# An Antibody Fv Against the Nickel Metallochaperone HypA

The starting design is an antibody Fv that sits across strands and loops of HypA, a hydrogenase maturation nickel metallochaperone from Chloroflexota.

Target sequence, possibly a single domain: MLDGNAIAGILYDLFSVEMTLAPVECAACGSISAVGRLLAFVESPGYVIRCPDCQGIIMRLAVTPGEIYLDVRGASYLCIPRKDQA

Starting design: VH: QVQLVQSGAEVKKPGASVKVSCRASGYTFTDSIISWVRQAPGQGLEWMGWINIEAGKTDYSQKLQGRVTMTTDTSTNTVYMELRTLQSDDTAVYYCARKLIRGLSPEDLFGLDVWGQGTTVTVSS VL: DVVMTQSPLSLPVTLGQPASISCRSSQSVDSRVEEAGFNWFQQGPGQSPRRLIYKASNRASGVPDRFSGSGSGTDFTLKISRVEAEDVGVYYCMQHFQTRYTFGGGTKVEIK

Here is the predicted structure of the unmutated complex.
Amino acid sequence: MLDGNAIAGILYDLFSVEMTLAPVECAACGSISAVGRLLAFVESPGYVIRCPDCQGIIMRLAVTPGEIYLDVRGASYLCIPRKDQA
Amino acid sequence: QVQLVQSGAEVKKPGASVKVSCRASGYTFTDSIISWVRQAPGQGLEWMGWINIEAGKTDYSQKLQGRVTMTTDTSTNTVYMELRTLQSDDTAVYYCARKLIRGLSPEDLFGLDVWGQGTTVTVSS
Amino acid sequence: DVVMTQSPLSLPVTLGQPASISCRSSQSVDSRVEEAGFNWFQQGPGQSPRRLIYKASNRASGVPDRFSGSGSGTDFTLKISRVEAEDVGVYYCMQHFQTRYTFGGGTKVEIK
């Protein structure tokens, strides 16, 4: 078992910002965690990312040669930082 | 618009049970978690627990664990809160409140944004 | 469980004067997480609670701009710049970043 830092590089590739400190809400229990504090499980060909409070799946990542599949149906939201702030 | 409408006042004797309903309208019911919060006379707000409508998953306050059960009826968009083995210190106004877990408005996704009108439960010998 | 401690418990104010209410959480996890899950509520006499502030500093729709929230980490403040008669009631802070939500003990605002 790993923490959410294990997927930091993949998330950076997807969102072009550092995501480990971003808040995410579990859609099963409503708790809020930083991505870096989530539970990460290696599940070939990728990762299953679980809530530390209820262990419900928040995200799934699957990595293939041509594509990355991201399932975020277990998250109510991700608070993604913007590079520009007004 | 978005509403939570609760059942009417109840008077109960010690040892009985009460079942309070909360009917949701104006939004997709399965996109929410419903919390129950009670308030004894002259006292503050006490969180009792929540139920995730889609999953049926619950979590209850440690104080009430074993005495409270929350259920749903998605055909009528209704949540039920049942409190068993009532005692006089369970006399309170009981509120349901919405925590939206899916939605496009950031304002709607944080906290308990919509509350029911409250249901007074009086427990007296 | 996260304990939310409000002060003062009672706050008599003169109409038109400012009011300030403090809330402190017992846990420091991550400031962005704590802010995201921090709310203020207002409960007028005989009424249901109403959300005033979400995400520590964002006013809910319909809340007058005399209300403002601030703070980060474990320390949060609700301010009313000029208290009006309809502001009488009890104010509660609440956290929902943990699965078991917790409220502060409340601050009763009265006109003196």

All structures and binding outcomes described here are computed, and none has been measured. Antibody residues are marked HC (heavy chain) or LC (light chain) and numbered sequentially along each chain.

HC Ile33 and Trp50 rest against HypA Cys29, while HC Asn52 hydrogen-bonds to the backbone of HypA Ala27 and Ala28. In CDR-H3, HC Lys99 forms a salt bridge with HypA Glu25, HC Ile101 touches HypA Ala27 and bonds through its backbone to HypA Ser76, and HC Phe110 meets HypA Tyr77. LC Val33, Ala36 and Phe97 gather around HypA Ile32, with LC Phe97 adding a hydrogen bond between the two backbones. Each trial mutates the best design so far, called the template.

## The Cys29 loop and its surroundings

The first trial changes HC Asn52 to Gly and LC Asp30 to Ser, and the design is predicted to bind far worse. No reliable pose emerges, so new contacts cannot be assigned. Glycine lacks the amide that held the backbone of HypA Ala27 and Ala28, a plausible cause given that LC Asp30 only grazes the target at this stage. The starting design remains the template.

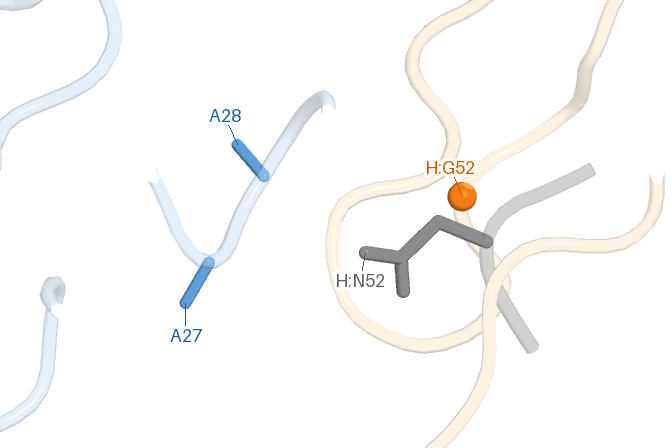
HC Asn52 to Gly beside HypA Ala27 and Ala28, with the old side chain gray, the new one orange and target residues blue. Dashes in these pictures mark polar contacts in a single prediction; the description keeps to bonds found in a majority of the models.

With HC Ile33 to Arg and HC Ile101 to Leu, computed binding stays about level. The arginine forms a salt bridge with HypA Glu25 and trades packing against HypA Cys29 for a bond to its backbone. The leucine keeps the bond to HypA Ser76 but leaves Ala27, and contacts with HypA Cys54 and Arg37 lapse elsewhere. Gains and losses may cancel, and neither mutation is kept.

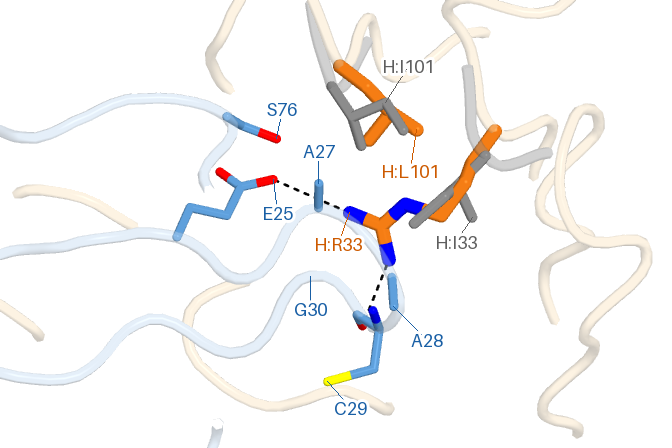
HC Ile33 to Arg and HC Ile101 to Leu, with HypA Glu25, Ala27, Cys29 and Ser76.

Changing HC Ala55 to Tyr and LC Thr99 to Arg gives a design predicted to bind more tightly. Neither original residue made much contact. The tyrosine now lies against HypA Ala28, while the arginine meets HypA Cys29 and engages Asp53 through a salt bridge and hydrogen bonds. HC Arg102 also gains a bond to the backbone of HypA Arg73. The longer side chains seem to reach unused surface, though their contributions cannot be separated. Both enter the template.

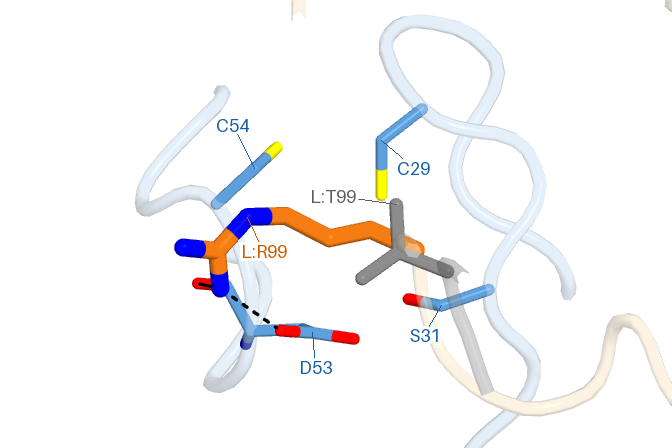
LC Thr99 to Arg among HypA Cys29, Ser31, Asp53 and Cys54.

The next trial pairs HC Lys57 to Ala with LC Glu35 to Ile, and predicted binding hardly moves. Alanine gives up the lysine's packing and hydrogen bond at HypA Cys54, which suggests that these are dispensable. LC position 35 has no lasting contact in either form. The template is unchanged.

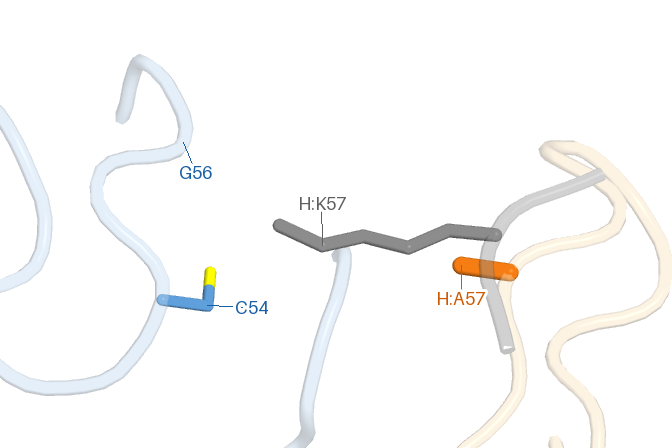
HC Lys57 to Ala near HypA Cys54 and Gly56.

## Around the Ile32 strand and the preceding loop

When LC Val29 to Trp is combined with LC Gly37 to Met, computed binding goes down. Tryptophan touches HypA Arg37 as valine did, and methionine reaches HypA Ile32. However, LC Phe97 loses both its packing and its backbone bond there, and HC Ile33 leaves HypA Cys29. The added bulk may displace established contacts, and the pair is dropped.

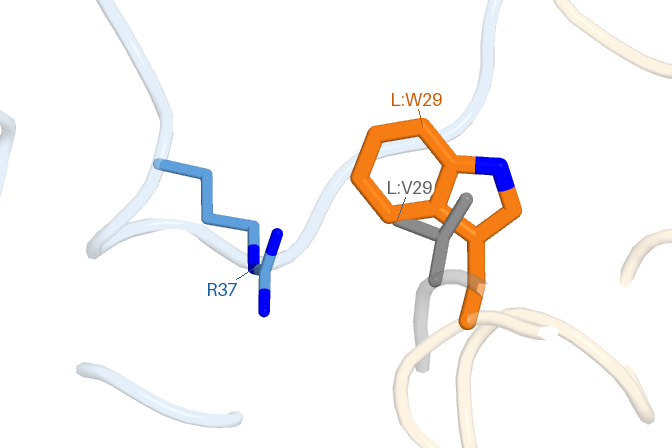
LC Val29 to Trp beside HypA Arg37.

A design carrying HC Leu100 to Glu and LC Gly37 to Pro is predicted to bind far more weakly. It cannot be placed reliably on the target, so any explanation is tentative. The glutamate could repel HypA Glu25, which the leucine brushed, and proline could distort the end of CDR-L1 near HypA Ile32. Neither is retained.

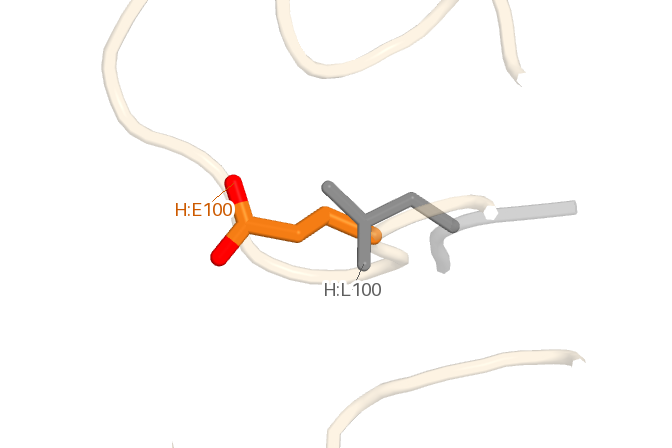
HC Leu100 to Glu, with no target residue close enough to be drawn.

HC Asn52 to His, made alone, leaves computed binding about the same. Histidine still bonds to the backbone of HypA Ala27 and rests on Ala28, although the hydrogen bond to Ala28 is gone. A polar side chain that keeps part of this grip appears sufficient. The template keeps asparagine.

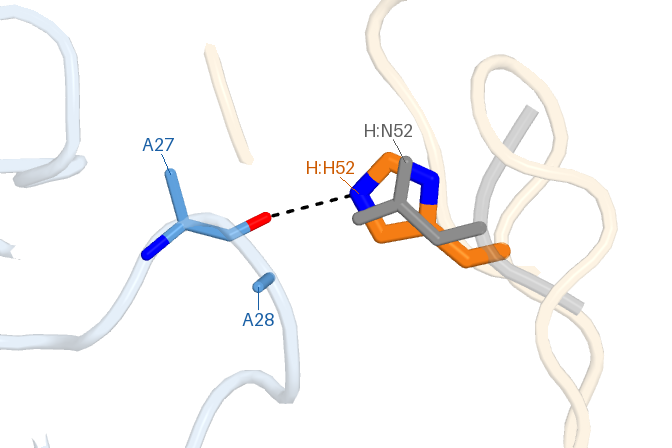
HC Asn52 to His beside HypA Ala27 and Ala28.

After the single mutation LC Gln98 to Ser, the design is predicted to bind better. Both residues only skim HypA Ser31 and Asp53, and the one change elsewhere is that HC Asn52 stops packing against HypA Ala28. The gain belongs to this mutation, but the contacts do not explain it. Serine joins the template.

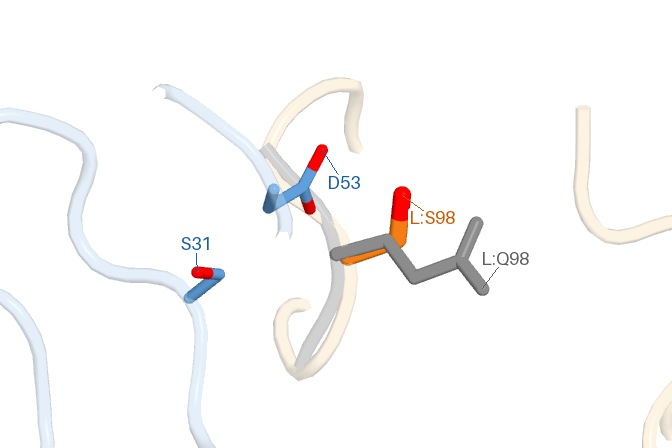
LC Gln98 to Ser near HypA Ser31 and Asp53.

Mutating HC Tyr55 to Leu and LC Val33 to Leu sends computed binding down. HC Leu55 keeps HypA Ala28 but loses Ala27, which the tyrosine also covers in this template. LC Leu33 holds HypA Ile32 and Ser33 while exchanging Ala34 for Pro23, and LC Ala36 comes away from HypA Ile32. Either leucine could fit less well than the residue it replaces, and both are discarded.

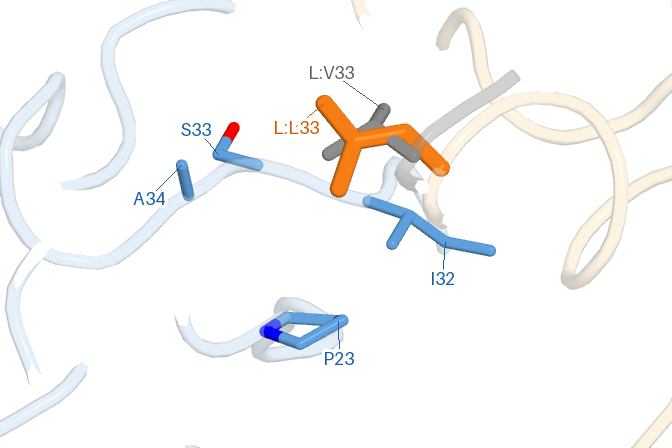
LC Val33 to Leu with HypA Pro23, Ile32, Ser33 and Ala34.

The combination of HC Leu100 to Asn and LC Arg99 to Thr is predicted to bind more weakly. Threonine still touches HypA Cys29 and Asp53, but without the salt bridge or hydrogen bonds, and HC Ile33 slips off HypA Cys29. Asparagine makes no lasting target contact, yet replacing a hydrophobic residue could alter the shape of CDR-H3. The loss cannot be assigned to either mutation, and the template stands.

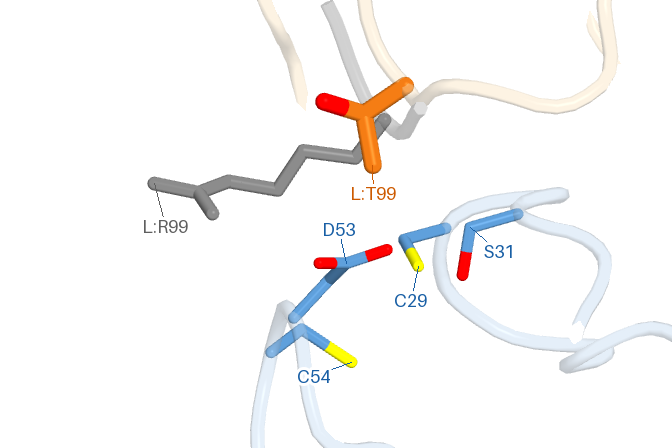
LC Arg99 to Thr among HypA Cys29, Ser31, Asp53 and Cys54.

With LC Gly37 to Ser and LC Phe97 to Tyr, the design is predicted to bind worse. Tyrosine preserves the backbone bond to HypA Ile32, and serine, like glycine, only grazes that residue. Meanwhile LC Ala36 loses HypA Ile32 and HC Tyr55 loses HypA Ala27. Every replacement of LC Gly37 has accompanied a decline, suggesting that its size or flexibility matters, although none was made alone. The pair is set aside.

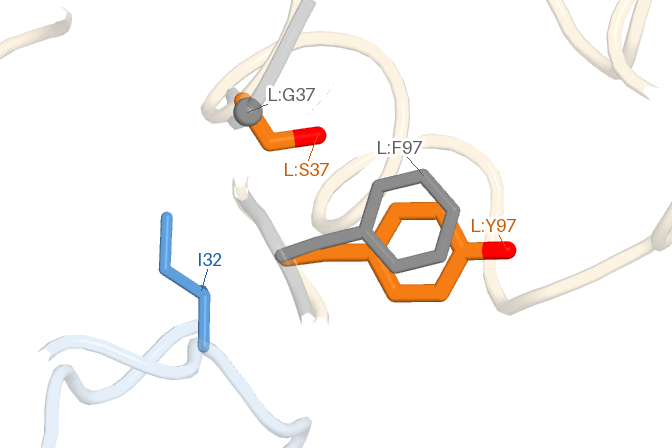
LC Phe97 to Tyr and LC Gly37 to Ser around HypA Ile32.

HC Tyr55 to Leu is next tried by itself, and computed binding is essentially unchanged. Contact with HypA Ala27 again disappears, as does the bond from HC Arg102 to HypA Arg73, apparently at little cost. This points to LC Val33 to Leu, alone or in combination, as the source of the earlier decline with two leucines. Tyrosine stays in the template.

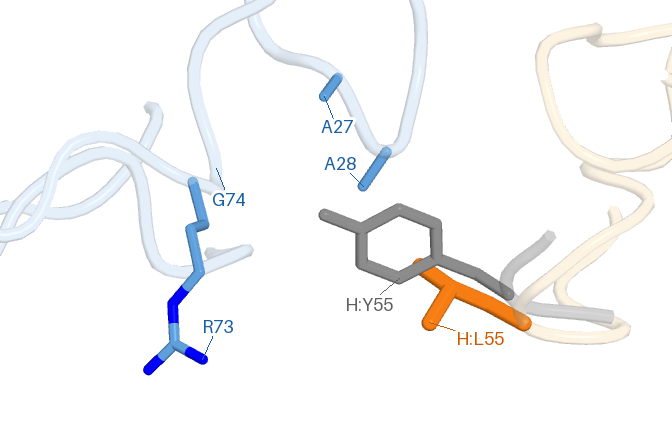
HC Tyr55 to Leu with HypA Ala27, Ala28, Arg73 and Gly74.

## Where CDR-L3 and the heavy chain share the target

On changing HC Ile33 to Met and LC Phe97 to Met, computed binding goes up. HC Met33 rests on HypA Cys29 as isoleucine did, LC Met97 keeps the backbone bond to HypA Ile32, and HC Ile101 leaves HypA Ala27. No new contact accounts for the gain, though flexible, unbranched side chains may settle more easily here. Both methionines are carried forward.

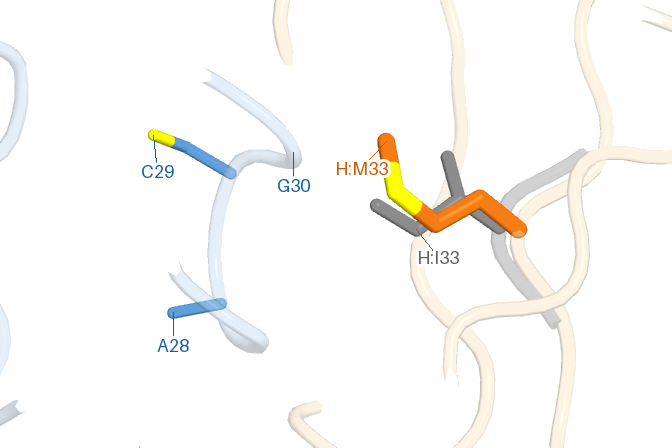
HC Ile33 to Met beside HypA Ala28, Cys29 and Gly30.

LC Asp30 to Thr together with LC Arg99 to Gly makes little difference to predicted binding. Yet the salt bridge that LC Asp30 now forms with HypA Arg37 is lost, along with the arginine's hold on HypA Asp53. New packing of LC Met97 against HypA Ile32 may compensate, or the charge pairs may contribute little once the cost of shedding water is paid. Neither mutation is adopted.

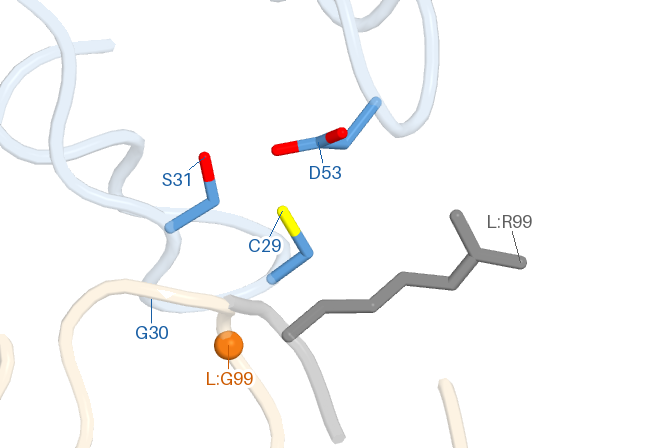
LC Arg99 to Gly with HypA Cys29, Gly30, Ser31 and Asp53.

A trial of HC Phe110 to Val and LC His96 to Tyr yields a design predicted to bind far worse. Valine no longer reaches HypA Tyr77. The new tyrosine bonds to the backbone of HypA Cys29 and presses on Gly30, but LC Met97 loses its backbone bond to HypA Ile32 and LC Arg99 its salt bridge to HypA Asp53. Lost aromatic packing and a displaced CDR-L3 may both contribute, and the template is kept.

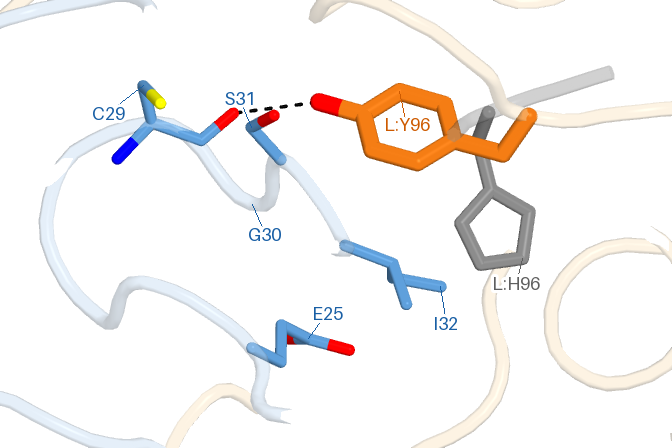
LC His96 to Tyr among HypA Glu25, Cys29, Gly30, Ser31 and Ile32.

## The interface as a whole

The best design carries HC Ile33 to Met, HC Ala55 to Tyr, LC Phe97 to Met, LC Gln98 to Ser and LC Thr99 to Arg. It is predicted to bind far better than the starting design, with moderate confidence in the modelled interface.

Final design: VH: QVQLVQSGAEVKKPGASVKVSCRASGYTFTDSMISWVRQAPGQGLEWMGWINIEYGKTDYSQKLQGRVTMTTDTSTNTVYMELRTLQSDDTAVYYCARKLIRGLSPEDLFGLDVWGQGTTVTVSS VL: DVVMTQSPLSLPVTLGQPASISCRSSQSVDSRVEEAGFNWFQQGPGQSPRRLIYKASNRASGVPDRFSGSGSGTDFTLKISRVEAEDVGVYYCMQHMSRRYTFGGGTKVEIK

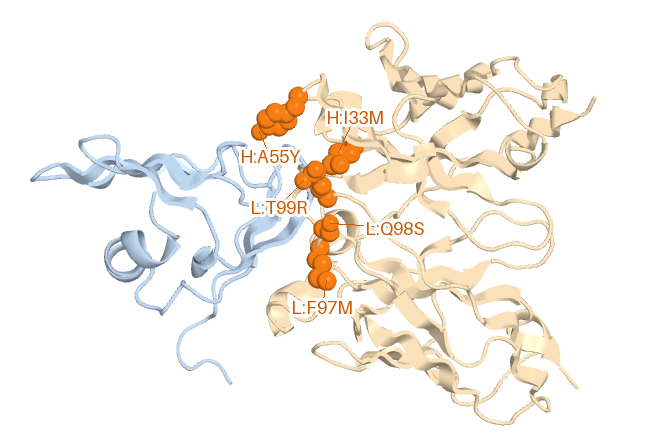
The final complex, with HypA pale blue, the antibody pale orange and side chains that differ from the start as orange spheres.

The predictions favor a binder that holds HypA from Ala27 to Ala34 by hydrophobic packing and bonds to its backbone. On the loop, this means HC Met33 and Trp50 against HypA Cys29, a hydrogen-bonding Asn or His at HC 52, and Tyr or Leu at HC 55. On the strand, it means compact LC Val33 and Ala36 and an intact backbone bond from LC 97 to HypA Ile32, with methionine there and serine at LC 98. Arginine at LC 99 complements HypA Asp53, although its salt bridge appears dispensable. CDR-H3 supplies an aromatic HC Phe110 against HypA Tyr77 and a positive HC Lys99 against HypA Glu25, though this lysine, like HC Trp50, was never varied.

The predictions disfavor replacing LC Gly37, enlarging LC Val33 or His96, making HC Leu100 polar or acidic, and cutting back HC Asn52 or Phe110. These cautions all come from paired mutations. They also suggest that a new contact is a poor trade when it disturbs the existing hold on HypA Ile32.